# Side-chain substitutions in a minibinder against a Xylophilus cellulose synthase

The target is a cellulose synthase from Xylophilus, possibly just one domain of the protein.

Target sequence: MEPAIVEYFAELQCSRQWKGFLRALSEEFAQQLPEAELRNLMHRLGTRFAQAEALPACRTLDELQLAMGRVWVAQDWGWVALQEVQGSLRIQHYCAPLFTALGTLATAWAPAFLEGVYQEWFRQSQAGGLQVRQVAGPDASGSIELRLEAA

The site is mostly helical and rich in nonpolar side chains, with a strand and nearby loops also contributing. The binder has 90 residues.

Starting design: MKKYTLEIKLKTKKHNLDFKFELDEDIGSLEELDEIVEEVLEELVEQFEEVTNGDEEFTEEEEEQLKLVIRYILNKFFYFGEPSQTATLI

In silico complex, binder last:
Amino acid sequence: MEPAIVEYFAELQCSRQWKGFLRALSEEFAQQLPEAELRNLMHRLGTRFAQAEALPACRTLDELQLAMGRVWVAQDWGWVALQEVQGSLRIQHYCAPLFTALGTLATAWAPAFLEGVYQEWFRQSQAGGLQVRQVAGPDASGSIELRLEAA
Amino acid sequence: MKKYTLEIKLKTKKHNLDFKFELDEDIGSLEELDEIVEEVLEELVEQFEEVTNGDEEFTEEEEEQLKLVIRYILNKFFYFGEPSQTATLI
């Protein structure tokens, strides 16, 4: 039972106008759909999000990280760090607000939204032959680790 | 040469504390942003220990969480150059 200071701060950012509706939507989805279908839905939502938030042309990993960070920070969705590791790219998403509106039942399926976002952004950056996959998280702060790797 | 003020209001079971930090206008890189986050965190920890006369300390987990919140707030300053912002923590 550790208090999550980041979680409390994220709760303050979530619009009261939408919080209850999103919680009800999340609970109904979880009741009606298998987890695999929920993850696929989230992935599609992520794809749609990234298409609407297309990135400018980036030549370096640092430029890509800055462009992605600008989108996330503008929407209070945390931030991202990209790191080359052996044979893959580590995508560390910090402080995603997954629990604030959707509730803790969404932990198992909501991170697929980020898989969809990053998959589409890398497709836009000419890395569409690679696959994004969640490898860890979310932790108590809402941080999630993903990898971009050969399929 | 604009300067910005970061205000952190920390409310614990025993204390209601208000910390203010002055920031330079220009953060030129993500690396510099990381350094500033560490500097703000270190100063916050030092001021907290001074105000509580060393009777209370942040745990390692609490320091990490505060670091994330500081970074969260400073990200907006870095990317958008926002005017003064106030964050309240409990």

The binder's second helix makes most of the starting contacts, running from target Ile5, Val6 and Phe9 past Trp79 to Leu66, Arg70 and Val73. Every structure and outcome here comes from computation, and none has been measured. Each step makes a substitution in the template, the best design so far, and is compared with it.

## Step 1: V69E

Binder Val69, in the second helix, rests against target Val6 and Phe9. What happens when it becomes a charged glutamate?

Result: Predicted stability hardly changes, and the template stays. Glu69 keeps only Phe9, and binder Gln65 loses its hydrogen bonds to the target backbone. A new contact between binder Glu61 and target Glu2 may partly compensate.

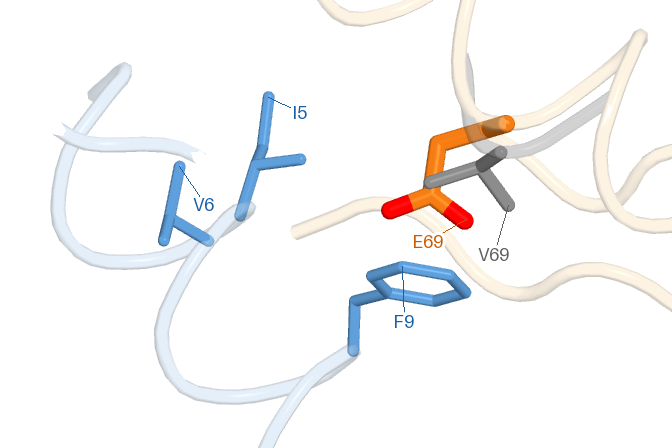
V69E beside target Ile5, Val6 and Phe9, with the old side chain gray, the new one orange and target residues blue. These views use one predicted model apiece and draw its polar contacts as dashes; the text counts only contacts that most of the models share.

## Step 2: I73V

Ile73, on the same binder helix, only grazes target Phe9. Does shortening it to valine matter?

Result: The prediction is essentially level, so Ile73 remains. Valine makes no lasting target contact, but there was probably little to lose.

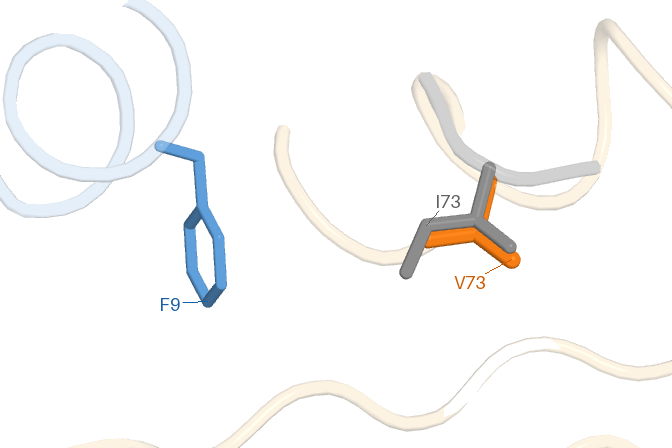
I73V near target Phe9.

## Step 3: K20E

Lys20, on the binder's second strand, has no persistent contact with the target. What does reversing its charge do?

Result: No real gain or loss is predicted, and the template is unchanged. Glu20 also stays clear of the target, which likely explains the indifference.

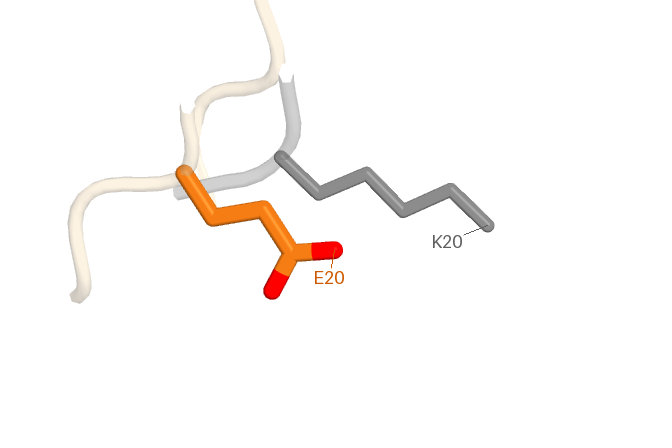
K20E, with no target residue near enough to draw.

## Step 4: Y72M

Binder Tyr72, in the second helix, touches target Phe9, Asp76 and Trp79. How does methionine fare in its place?

Result: Y72M is predicted to stabilize the complex and enters the template. Met72 keeps Phe9 and Trp79 and trades Asp76 for Cys95, while binder Glu62 gains target Ile5. A slimmer, nonpolar side chain may fit this hydrophobic recess better than a phenol ring.

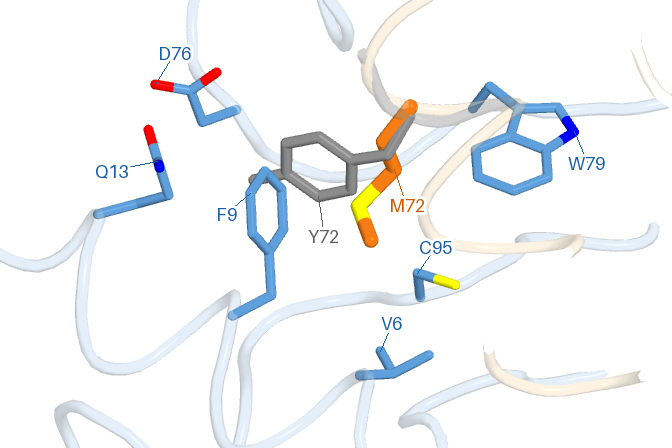
Y72M among target Phe9, Asp76, Trp79 and Cys95.

## Step 5: E62R

Glu62, in the binder's second helix, now lies against target Ile5. What follows from a switch to positively charged arginine?

Result: The complex is predicted to be about as stable, and Glu62 stays. Arg62 touches target Met1 instead, suggesting that charge matters little here.

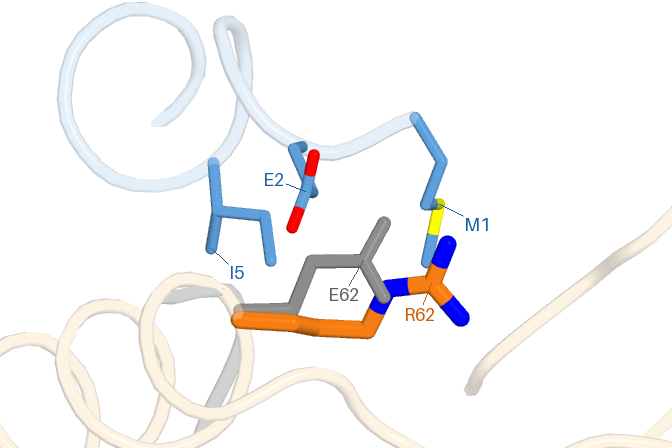
E62R near target Met1, Glu2 and Ile5.

## Step 6: E62S

What if the same binder glutamate, with its contact to target Ile5, shrinks to serine?

Result: Predicted stability holds, and the template stands. Ser62 merely brushes target Glu2 and Ile5. Binder Leu66 loses Ile5, while binder Thr88 gains a backbone hydrogen bond to target Tyr8. Position 62 seems to need neither length nor charge.

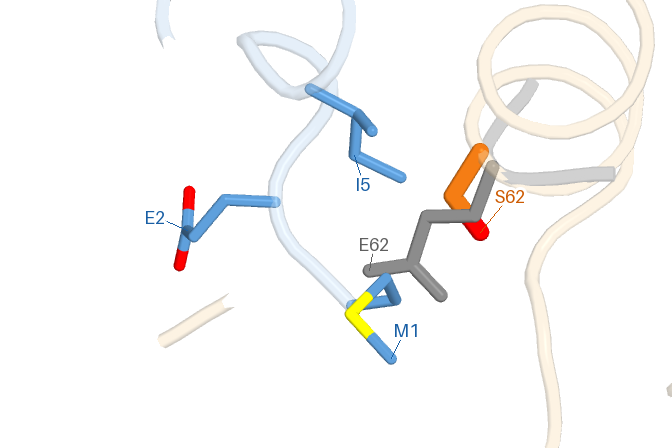
E62S near target Met1, Glu2 and Ile5.

## Step 7: Y79F

Binder Tyr79, late in the second helix, covers target Leu66, Gly69, Arg70 and Val73 and makes a backbone hydrogen bond to Arg70. What does removing its hydroxyl do?

Result: The substitution is predicted to be neutral and is not kept. Phe79 covers the same residues without the hydrogen bond, so the ring probably does most of the work.

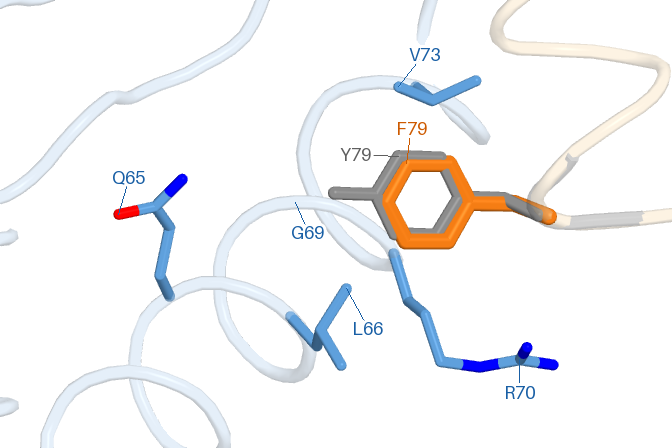
Y79F against target Leu66, Gly69, Arg70 and Val73.

## Step 8: F78V

The neighboring binder residue, Phe78, leans on target Leu66. How does the smaller valine compare?

Result: A large predicted loss leaves Phe78 in place. Val78 has no consistent target contact; binder Lys76 also loses target Val73, and binder Ala87 loses Phe9. Valine is probably too short to reach Leu66, and its branched shape is less suited to a helix.

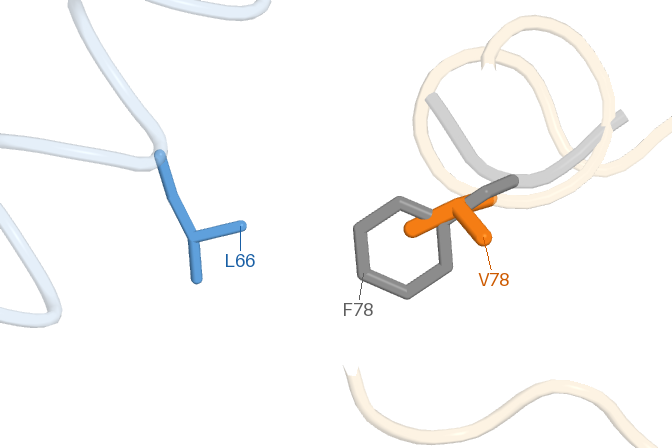
F78V beside target Leu66.

## Step 9: L89F

Leu89, on the binder's third strand, meets target Tyr8 and Phe9. What is the effect of making it aromatic?

Result: The prediction barely moves, and Leu89 is retained. Phe89 only skims target Tyr8 and Leu12. The Lys76 and Ala87 contacts lost in step 8 disappear here too, so they alone are unlikely to explain that step's outcome.

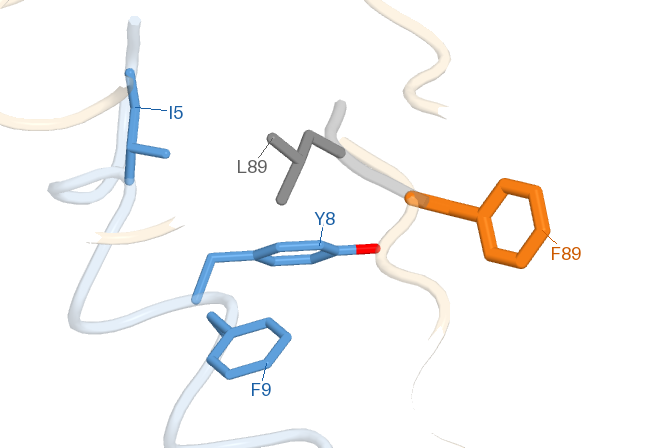
L89F near target Ile5, Tyr8 and Phe9.

## Step 10: N75P

Binder Asn75 sits within the second helix and touches target Val73. What happens with proline there?

Result: N75P is predicted to destabilize the complex severely and is dropped. The binder cannot be placed reliably on the target, so new contacts are unknown. Proline lacks the amide hydrogen needed for helical hydrogen bonding and probably distorts the main binding helix.

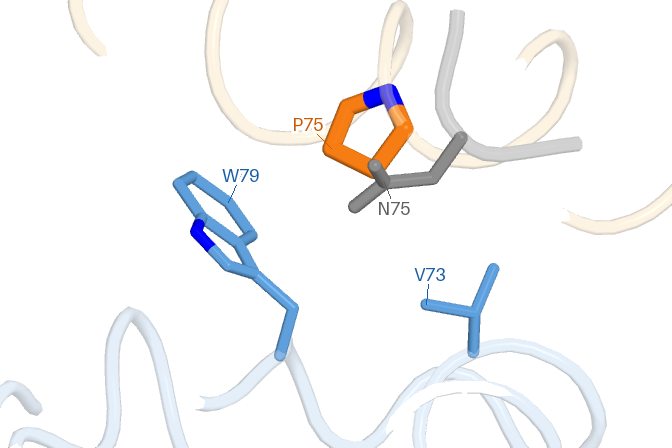
N75P near target Val73 and Trp79.

## Step 11: Y79H

Binder Tyr79 still spans target Leu66, Gly69, Arg70 and Val73. How does histidine's ring serve there?

Result: This brings a predicted loss, and tyrosine stays. His79 keeps the same partners and the backbone hydrogen bond, so the contacts do not explain it. Since phenylalanine was tolerated, the surface may prefer a larger, more hydrophobic ring.

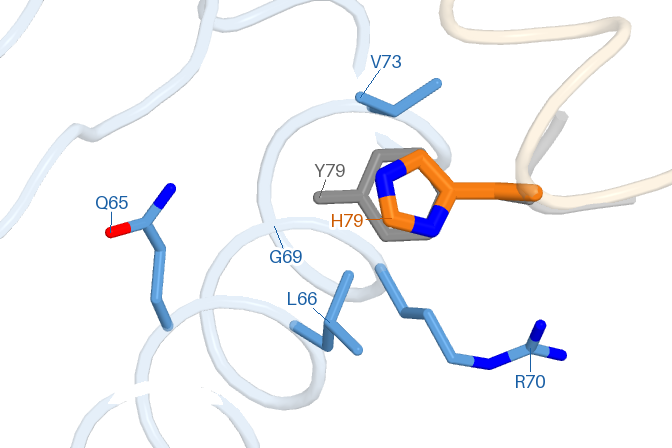
Y79H against target Leu66, Gly69, Arg70 and Val73.

## Step 12: F80L

Phe80, at the end of the binder's second helix, contacts target Arg70, Val73 and Ala74. What does leucine do in this spot?

Result: A predicted gain carries F80L into the template alongside Y72M. Leu80 keeps Val73 and Ala74 but leaves Arg70. A compact aliphatic group may sit more comfortably on these small nonpolar residues, and leucine also favors helices.

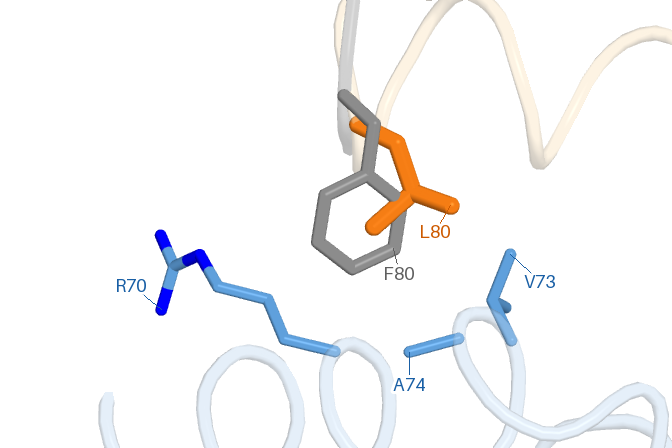
F80L beside target Arg70, Val73 and Ala74.

## Step 13: R71Q

Binder Arg71, in the second helix, lies against target Trp79. What changes with a shorter, neutral glutamine?

Result: R71Q is predicted to destabilize the complex, so arginine remains. Gln71 still touches Trp79, but binder Glu62, Met72 and Lys76 lose target Ile5, Phe9 and Val73, respectively, while binder Leu30 gains target Asp62 and Gln65. Arginine may supply a cation–π interaction with tryptophan that helps seat the helix.

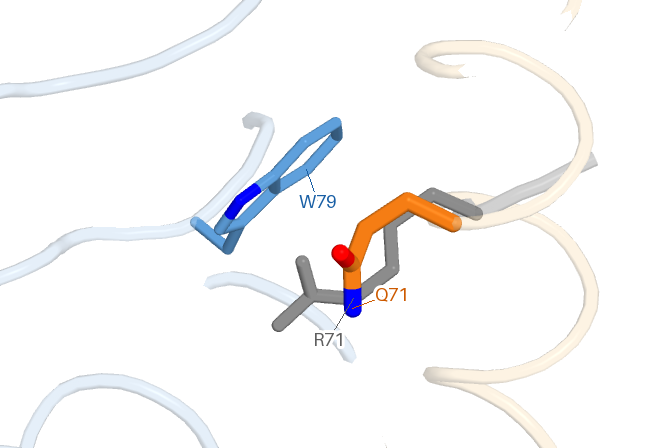
R71Q beside target Trp79.

## Step 14: I90S

Ile90, the binder's last residue, touches target Tyr8 from a loop. Does a small polar serine make a difference?

Result: Little change is predicted, and the template keeps Ile90. Ser90 has only a glancing contact with Tyr8, so this terminal interaction likely contributes little.

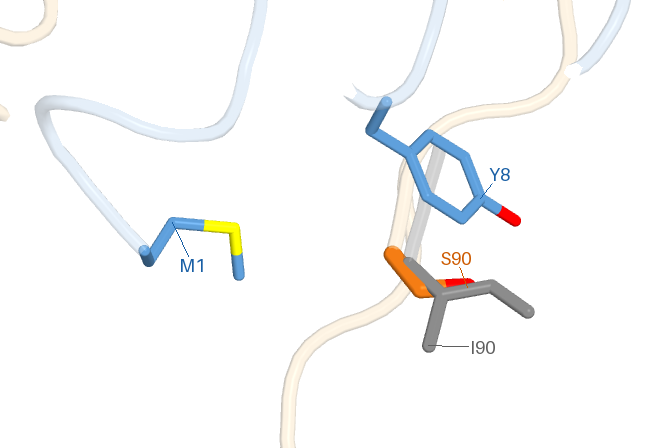
I90S near target Met1 and Tyr8.

## Step 15: L68F

Binder Leu68, in the second helix, nestles against target Val6, Trp79 and Cys95. How does the bulkier phenylalanine perform?

Result: The two designs are about equal in predicted stability, and Leu68 stays. Phe68 keeps those partners and adds target Tyr94 and Ser141. There appears to be room for a ring, but the extra contacts bring no evident benefit.

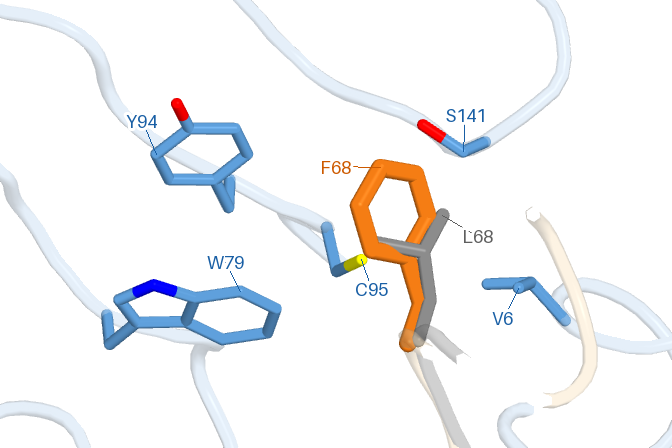
L68F among target Val6, Trp79, Tyr94, Cys95 and Ser141.

## Step 16: M72I

Binder Met72 contacts target Phe9, Trp79 and Cys95. What happens with branched isoleucine?

Result: Neither a gain nor a loss is predicted, and Met72 remains. Ile72 reaches the same residues, suggesting that nonpolar character and moderate size matter more than methionine's sulfur or flexibility.

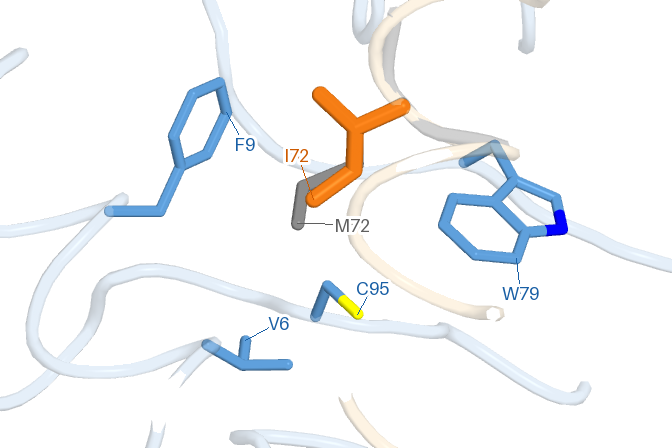
M72I among target Val6, Phe9, Trp79 and Cys95.

## The final design

The best design overall is Y72M/F80L, a large predicted gain over the start, with a confidently modelled interface.

Final sequence: MKKYTLEIKLKTKKHNLDFKFELDEDIGSLEELDEIVEEVLEELVEQFEEVTNGDEEFTEEEEEQLKLVIRMILNKFFYLGEPSQTATLI

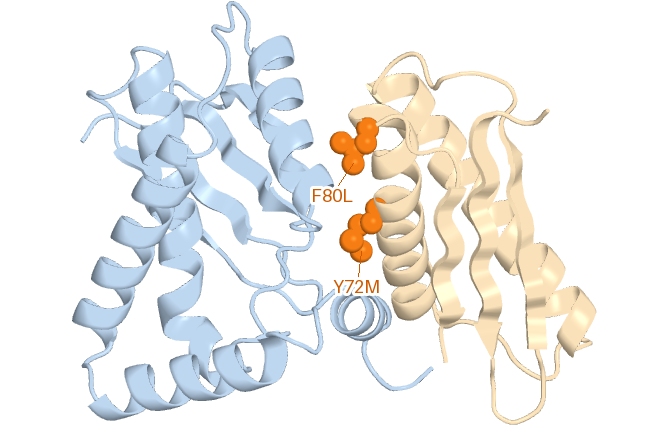
The whole final complex, with the target pale blue, the binder pale orange and the side chains that differ from the start as orange spheres.

## What this target wants from a binder

The predictions favor an unbroken helix laid across two largely hydrophobic patches. At the patch formed by target Val6, Phe9, Trp79 and Cys95, they favor methionine or isoleucine over tyrosine at binder position 72. Leucine or phenylalanine suits position 68, and arginine does better than glutamine at 71.

Along the target helix from Leu66 to Ala74, they favor phenylalanine at binder position 78, tyrosine or phenylalanine at 79, and leucine at 80. In the final model, binder Gln65 also hydrogen-bonds to the backbone of target Ile5 and Val6, and binder Lys76 forms a salt bridge with target Asp76, though neither binder residue was substituted.

Binder positions 20, 62, 69, 73, 89 and 90 tolerate the substitutions tried. The predictions weigh against histidine at 79 and glutamine at 71, and most heavily against valine at 78 and proline at 75.